User: The target is a PIN domain nuclease from Sphingomonas, part of a toxin-antitoxin system.

Target sequence: MKLLIDTHVAIWWALGNEKLSLQGRALIGDPGNDISVSIATLWEIAVKNALQRSEPIGVSVDTAARLMDEAGFDVLAIERRHLLAIERLPLHHRDPFDRMLVAQAAVDGYRLVTHDRALAAYGDHVLLV

Starting minibinder: MDDEEEKNMLAIIESLKESKNNEALKIAEKVFKAYKKTSNPKEKYKFWEKMATAYRRLKKLEK

Co-folded model of the target and the binder:
């Protein structure tokens, strides 16, 4: 399967954080799966760090980028087709970073792997972990 | 779950046997032996993560 993983899932895998469920570990560790992260994940980290929020992520942009590269994840760029798709997304969720991930997964034929239960409303291509 | 980790690593080893990539296979079998030898869950995870990552990178090069 082609998997697009969200910010927390990617970092938890790279660091061996037990917050990543056994199902999430099995999906990412399966050699039959192709793993991508979105550039939107790095954008989310940069924005939240610049606002000096107490967020669960807890890493710098540079650290996150290095971890994802070392894990061998593909980085999916944001393209015009993804932006067009965002305008058509139902308003099940309002976080612009999560909406970008949903749009990219839908347009490019990925399964979205996320820890956020609210995103399951977008359909069967969302895998909760 | 050691069963899922072990299953995934064995699938990688089988794929490397099928592609006749003997250098990668030798490394993968060595990592799998180390995985089976350790009882520490965090060390087991690191061996699994290392093998999964190395295989992912190898697949990219074969494109």
């Amino acid at each position: 399967m082609k998997l697009l993983i969200d910010t927390h899932v990617a970092i938890w895998w790279a660091l061996g954080n037990e917050k990543l469920s056994l199902q999430g570990r099995a999906l990412i560790g399966d050699p039959g799966n192709d793993i991508s992260v979105s550039i939107a994940t790095l954008w989310e980290i940069a924005v939240k760090n610049a606002l000096q929020r107490s967020e669960p992520i807890g890493v710098s942009v540079d650290t996150a980028a290095r971890l994802m590269d070392e894990a061998g994840f593909d980085v999916l760029a944001i393209e015009r087709r993804h932006l067009l798709a965002i305008e058509r997304l139902p308003l099940h969720h309002r976080d612009p970073f999560d909406r970008m991930l949903v749009a990219q997964a839908a347009v490019d034929g990925y399964r979205l792997v996320t820890h956020d239960r609210a995103l399951a409303a977008y359909g069967d291509h969302v895998l909760l972990v | 779950m050691d069963d899922e980790e072990e299953k995934n690593m064995l699938a990688i080893i089988e794929s490397l046997k099928e592609s006749k990539n003997n250098e990668a296979l030798k490394i993968a079998e060595k990592v799998f032996k180390a995985y089976k030898k350790t009882s520490n869950p965090k060390e087991k995870y690191k061996f699994w993560e290392k093998m999964a990552t190395a295989y992912r990178r190898l697949k990219k090069l074969e494109k």

What is the site like?

Advisor: It spans helices, loops and strands, mixing nonpolar residues such as target Trp13 and Pro31 with charged ones such as Arg25, Asp34 and Asp74. Every structure and effect described here comes from computational prediction, not measurement.

User: Each mutant is compared with its parent, the best design so far. What happens with binder mutations Asn8Ile, Glu49Met and Ala52Tyr?

Advisor: This mutant underperforms the starting design in silico. The mutations add hydrophobic surface to helices 1 and 3, but neither design has a reliable placement on the target, so contacts cannot explain the difference.

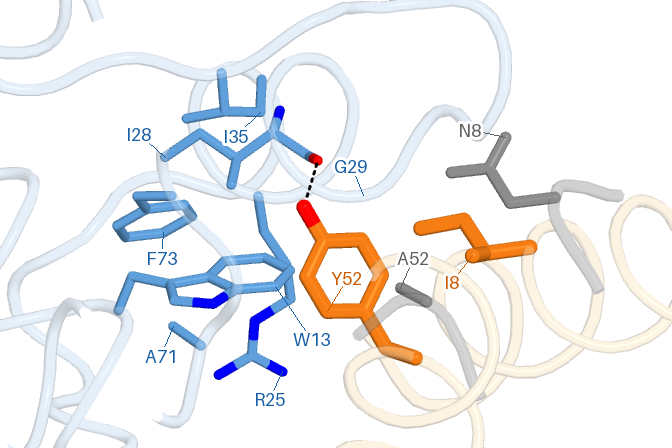
Ala52Tyr and Asn8Ile near target Trp13, Arg25 and Gly29, with old side chains gray, new ones orange and target residues blue. Only one of the repeated predictions is pictured each time, with dashes for its possible hydrogen bonds; the text goes by what most predictions agree on, which may be fewer bonds.

User: What about Thr53Leu with Lys59Asn?

Advisor: Predicted affinity falls. Helix 3 trades a small hydroxyl-bearing residue for a hydrocarbon side chain and a positive charge for a shorter amide. The binding mode remains uncertain, leaving the cause open.

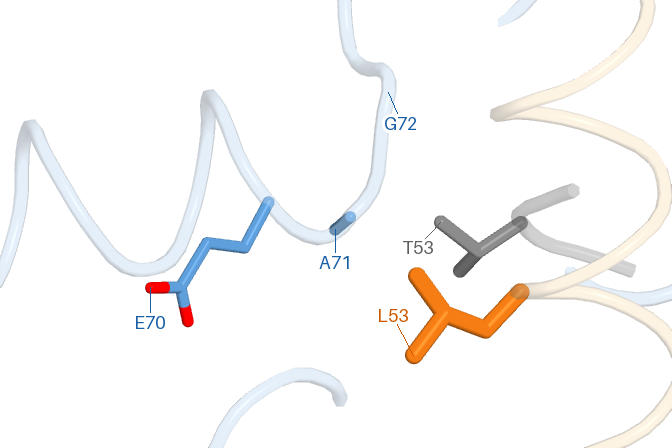
Thr53Leu beside target Glu70, Ala71 and Gly72.

User: And Met1Ala, Ile12Leu and Arg56Thr?

Advisor: The combination underperforms in silico, so the starting design remains the parent. It trims the first residue, reshapes a hydrophobic side chain in helix 1 and removes a charge from helix 3, with no dependable contacts to interpret.

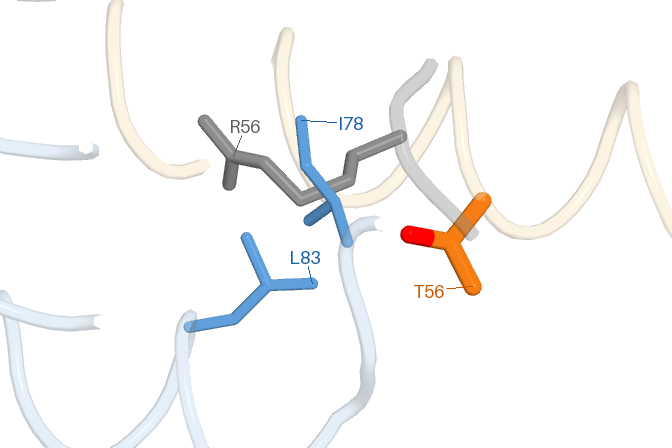
Arg56Thr near target Ile78 and Leu83, with the parent overlaid on the mutant's pose.

User: How do Ser15Lys, Tyr45Asn and Thr53Glu fare?

Advisor: Predicted affinity rises, and this mutant becomes the parent. A well-defined pose now emerges. In helix 3, binder Glu53 hydrogen-bonds to target Trp13 and rests against both that residue and Ala71, while binder Asn45 only grazes target Arg25. In helix 1, binder Lys15 lies against target Pro31. A carboxylate suits tryptophan's indole NH, but no mutation can be credited alone.

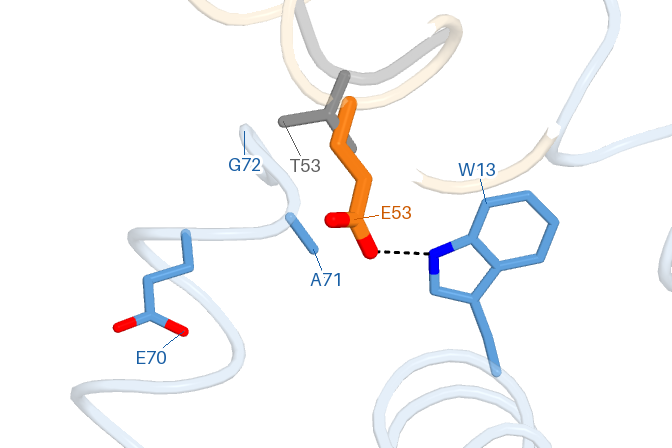
Thr53Glu with target Trp13, Glu70, Ala71 and Gly72.

User: What does Lys15Met do?

Advisor: It underperforms by a wide margin in silico. The parent's Lys15 touches target Pro31, whereas the mutant has no reliable pose. Methionine offers similar length without the amine, which suggests that lysine contributes more than nonpolar contact.

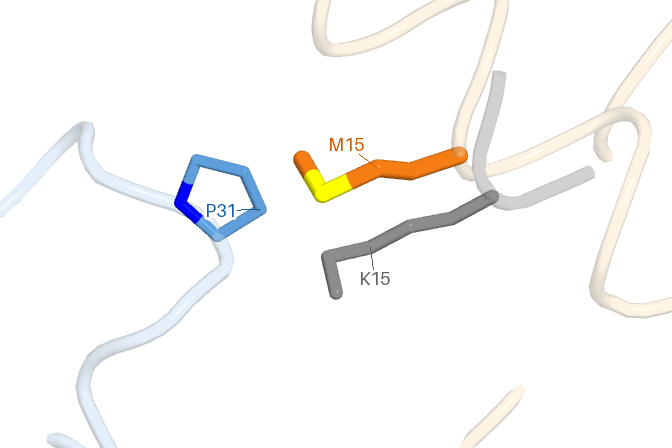
Lys15Met beside target Pro31, overlaid on the parent's pose.

User: And Lys59Tyr?

Advisor: Predicted affinity falls sharply. Binder Lys59, in helix 3, forms a salt bridge with target Asp34 and a hydrogen bond to the backbone of target Pro31. Tyrosine cannot supply that charge pairing, which may be why the placement becomes uncertain.

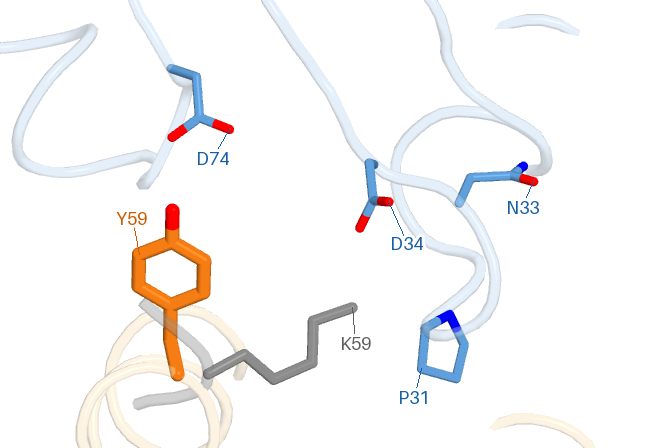
Lys59Tyr near target Pro31, Asn33 and Asp34, overlaid on the parent's pose.

User: How does Lys15Leu compare with the parent?

Advisor: It heavily underperforms in silico. Leucine might seem a natural partner for target Pro31, yet the defined pose seen with lysine disappears. Hydrophobicity alone appears insufficient here.

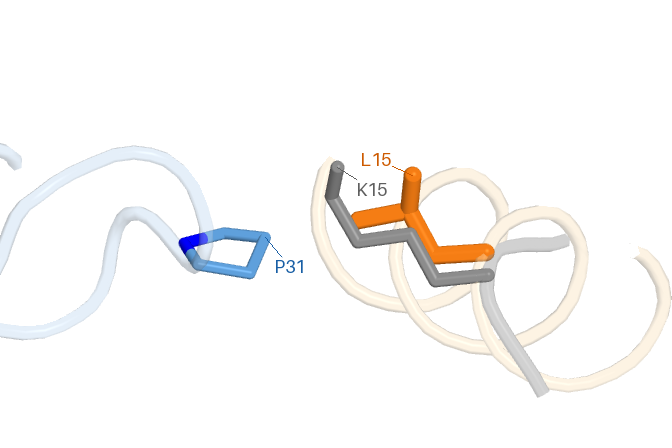
Lys15Leu next to target Pro31, superimposed on the parent's pose.

User: What about Asn8Met, Glu49Val and Arg57Tyr?

Advisor: Predicted affinity falls. In the parent, Asn8 touches target Pro31, Glu49 touches target Trp13, and Arg57 lies along target Glu70, hydrogen-bonding to its backbone. The less polar replacements leave no trustworthy pose, and their individual effects cannot be separated.

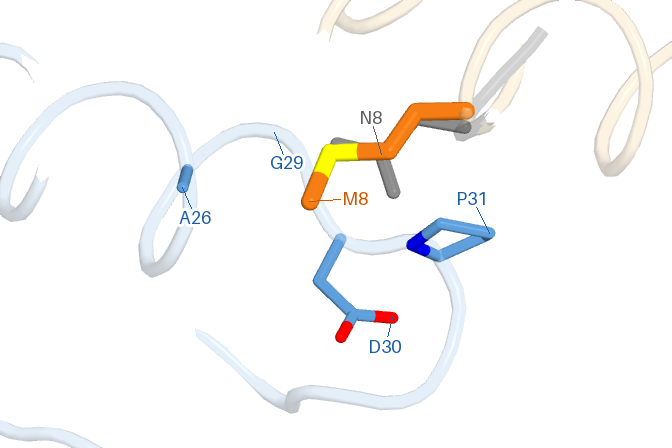
Asn8Met with target Ala26, Gly29, Asp30 and Pro31.

User: And Lys15Tyr?

Advisor: There is a large fall in predicted affinity. Aromatic rings often stack on proline, but exchanging the lysine beside target Pro31 for tyrosine leaves the pose unresolved. Methionine, leucine and tyrosine all lack positive charge, so charge may matter, although the proline contact does not explain why.

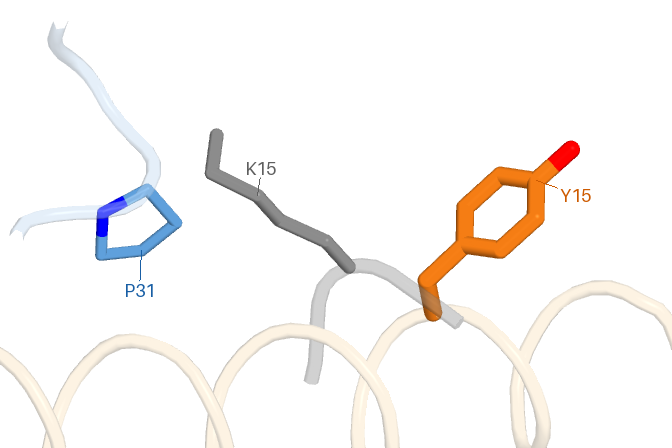
Lys15Tyr beside target Pro31, placed in the parent's pose.

User: What comes of Glu49Arg, Glu53Val and Arg56Val?

Advisor: This mutant greatly underperforms in silico. The parent's Glu49 and Glu53 both contact target Trp13. Its Arg56 hydrogen-bonds to the backbones of target Ile28 and Ala71 while lying against Ile35, Gly72 and Phe73. The mutant cannot be placed with confidence. Valine has neither the reach nor the polar groups of the residues it replaces, a plausible cause, though no mutation is isolated.

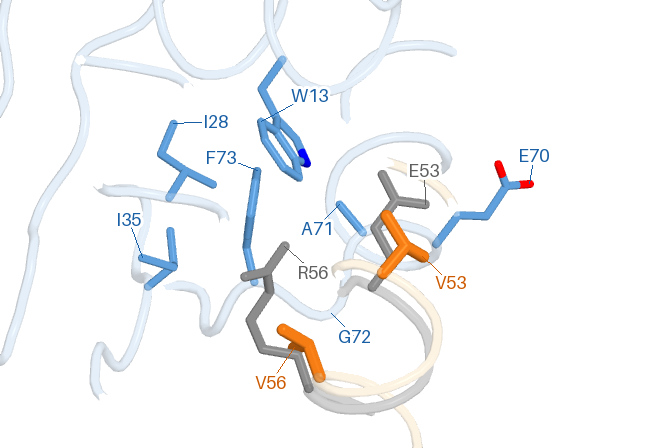
Arg56Val and Glu53Val among target Trp13, Ile28, Ile35 and Ala71.

User: What does Trp48Tyr do?

Advisor: Predicted affinity rises substantially, making this the new parent. In helix 3, tyrosine keeps tryptophan's contacts with target Trp13, Arg25 and Gly29 and adds a hydrogen bond to the Arg25 backbone. Binder Asn8 also gains a hydrogen bond to the backbone of target Ala26, and binder Asn45 settles against target Arg25, bonding to it through its own backbone. The smaller, hydroxyl-tipped ring probably lets the helices seat more closely.

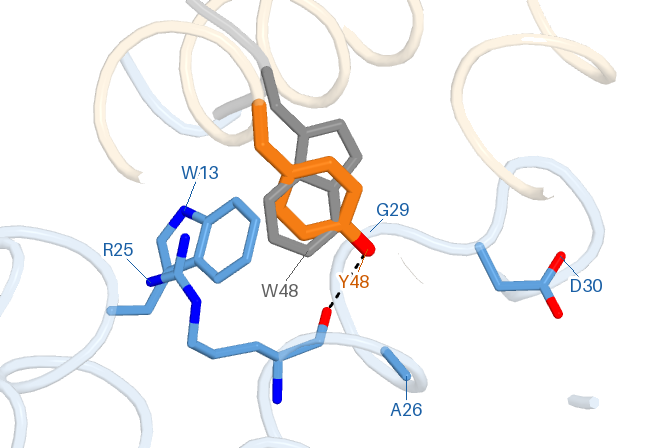
Trp48Tyr with target Trp13, Arg25, Ala26 and Gly29.

User: How about Ile12Lys, Asn45Glu and Tyr48Glu?

Advisor: The mutant underperforms severely in silico. Charges replace binder Ile12, which touches target Pro31, and binder Asn45 and Tyr48, which hydrogen-bond to target Arg25. No reliable pose remains. Losing the aromatic ring could be costly, but the other mutations may contribute.

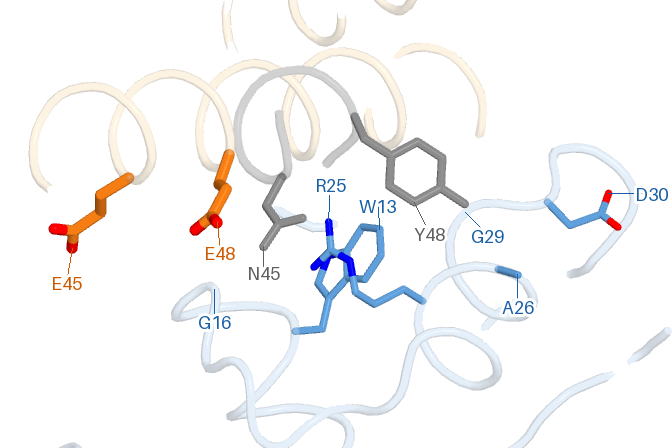
Tyr48Glu and Asn45Glu near target Trp13, Arg25 and Gly29, overlaid on the parent's pose.

User: And Met1Ser, Asn8Tyr and Asn45Trp?

Advisor: Predicted affinity falls steeply. Binder Ser1 only brushes target Leu22, where methionine rested. Binder Tyr8 hydrogen-bonds to target Asp30 instead of the Ala26 backbone. Binder Trp45 spreads across target Trp13, Gly16 and Arg25 but gives up asparagine's hydrogen bonds, and binder Glu5 and Glu49 lose their salt bridges to target Arg25. The added packing apparently does not compensate.

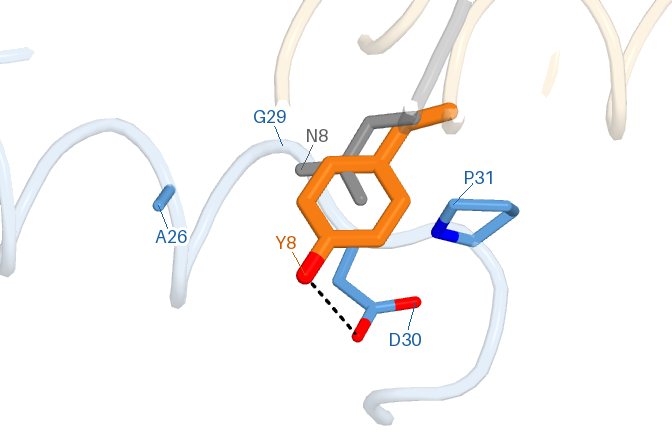
Asn8Tyr beside target Ala26, Gly29, Asp30 and Pro31.

User: What if Met1Ser and Asn45Trp come with Lys42Ala?

Advisor: Predicted affinity is essentially unchanged, and the parent stays. Binder position 42 makes no lasting target contact with either side chain. Binder Trp45 again trades hydrogen bonds for packing, now also reaching target Leu20, and binder Ala11 meets target Pro31. The same salt bridges disappear, so they seem dispensable. That points to Asn8Tyr as the previous mutant's liability, though Lys42Ala also differs.

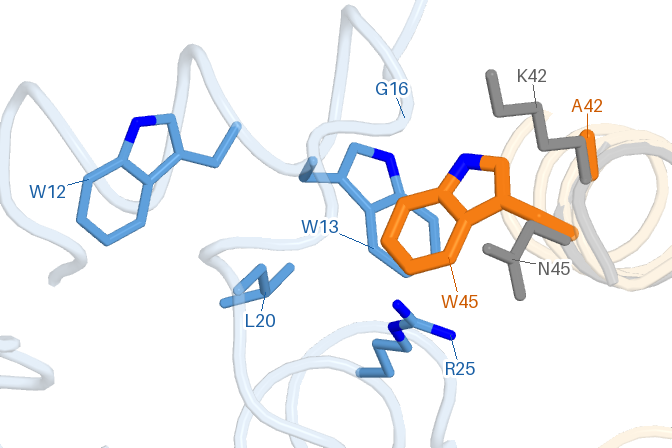
Asn45Trp and Lys42Ala with target Trp13, Gly16, Leu20 and Arg25.

User: How does Met1Ser with Glu49Arg fare?

Advisor: It outperforms the parent in silico, and both mutations are carried forward. Binder Glu49 touched target Trp13 and paired with Arg25. Arginine keeps the Trp13 contact, reaches target Gly16 and hydrogen-bonds to the backbone of target Ala14. Binder Ala11 gains contact with target Pro31, while binder Ser1 leaves target Leu22, and binder Glu5 and Asn45 lose their polar links to target Arg25. Arginine's ability to reach a backbone carbonyl plausibly helps, but its effect is not isolated.

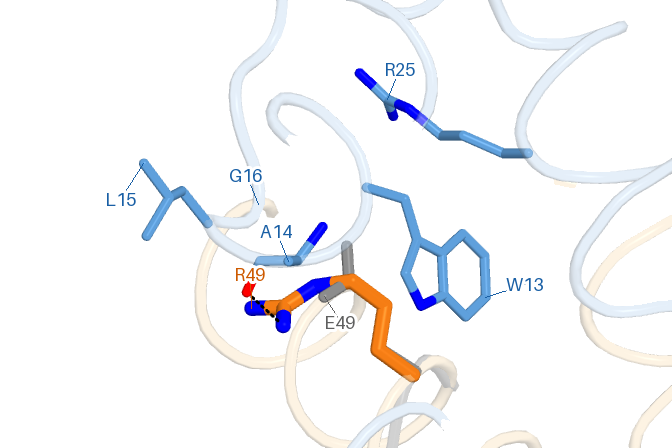
Glu49Arg with target Trp13, Ala14, Gly16 and Arg25.

User: What about Lys50Leu?

Advisor: Predicted affinity falls a long way. Neither side chain at this helix 3 position consistently touches the target. Binder Ala52 loses contact with target Gly29, while binder Arg57 gains a hydrogen bond to the backbone of target Asp69 and binder Lys63 a salt bridge with target Asp74. These shifts do not explain so large a loss.

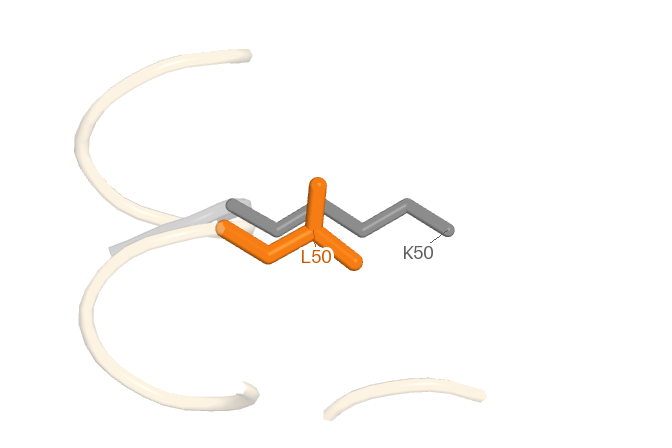
Lys50Leu, with no target residue near enough to be drawn.

User: And Asn8His?

Advisor: It roughly matches the parent in silico and is not kept. Histidine retains contact with target Gly29, Asp30 and Pro31, and leans on Ala26 in place of asparagine's hydrogen bond. Binder Ala11 loses touch with target Pro31, and binder Tyr48 loses its packing and hydrogen bond with target Arg25. Those bonds therefore seem not to be essential in this setting.

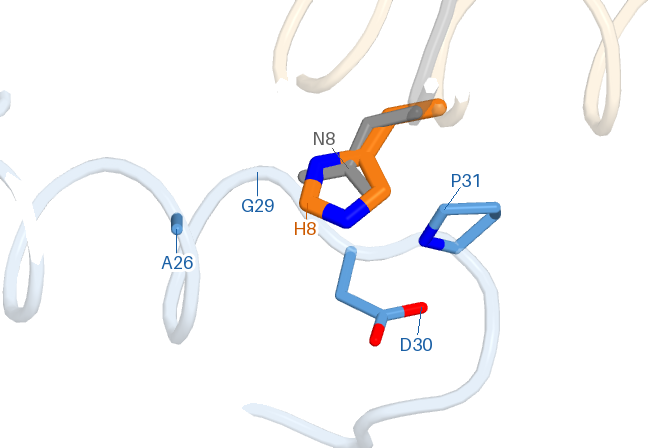
Asn8His near target Ala26, Gly29, Asp30 and Pro31.

User: What happens with Arg56Leu and Lys59Tyr?

Advisor: The pair underperforms drastically in silico. In the parent, Arg56 bonds to the backbone of target Ile28, and Lys59 engages target Pro31 and Asp34. With both replaced, the pose is uncertain. Lys59Tyr alone was already damaging in an earlier parent, so the share due to Arg56Leu is unknown.

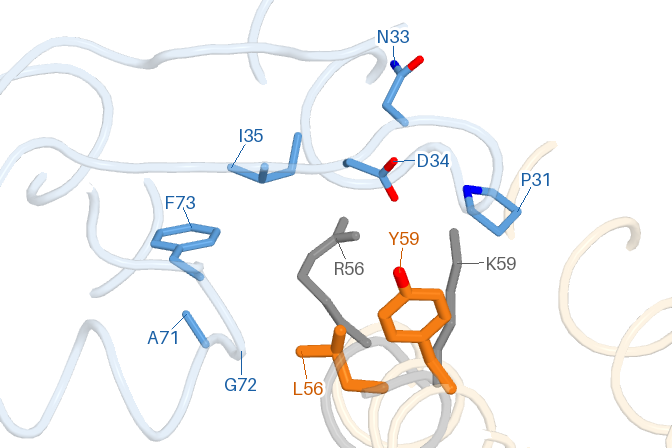
Arg56Leu and Lys59Tyr near target Pro31, Asp34, Ile35 and Gly72, overlaid on the parent's pose.

User: Which design is best overall?

Advisor: The one carrying Met1Ser, Ser15Lys, Tyr45Asn, Trp48Tyr, Glu49Arg and Thr53Glu. It far outperforms the starting design in silico and has a confidently modelled interface.

Its sequence: SDDEEEKNMLAIIEKLKESKNNEALKIAEKVFKAYKKTSNPKEKNKFYRKMAEAYRRLKKLEK

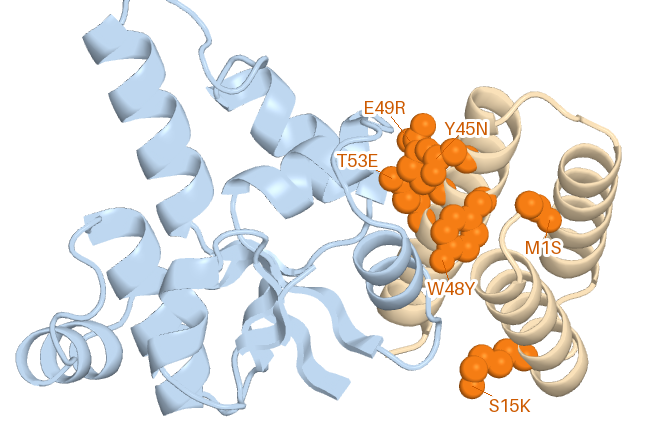
The whole complex, with the target pale blue, the binder pale orange and side chains that differ from the start as orange spheres.

User: What does this target want from a binder?

Advisor: The predictions favor a helix 3 that surrounds target Trp13, with tyrosine at binder position 48, arginine at 49, alanine at 52 and a hydrogen-bonding glutamate at 53. Further along, they favor long, positive side chains: binder Arg56 and Arg57 reach the backbones of target Ile28 and Glu70, while binder Lys59 and Lys60 pair with target Asp34 and Asp74. Binder Asn8, Ala11, Ile12, Lys15 and Tyr55 gather around target Pro31.

Single mutations give the clearest support to binder Lys15, Tyr48 and Lys59. Histidine at 8 and tryptophan at 45 appear tolerable. The predictions argue against hydrophobic replacements at 15, tyrosine at 59 and leucine at 50, even though 50 lies outside the interface. With less certainty, because these mutations come in groups, they also disfavor tyrosine at 8, charges at 12 and 48, and aliphatic side chains at 53 and 56.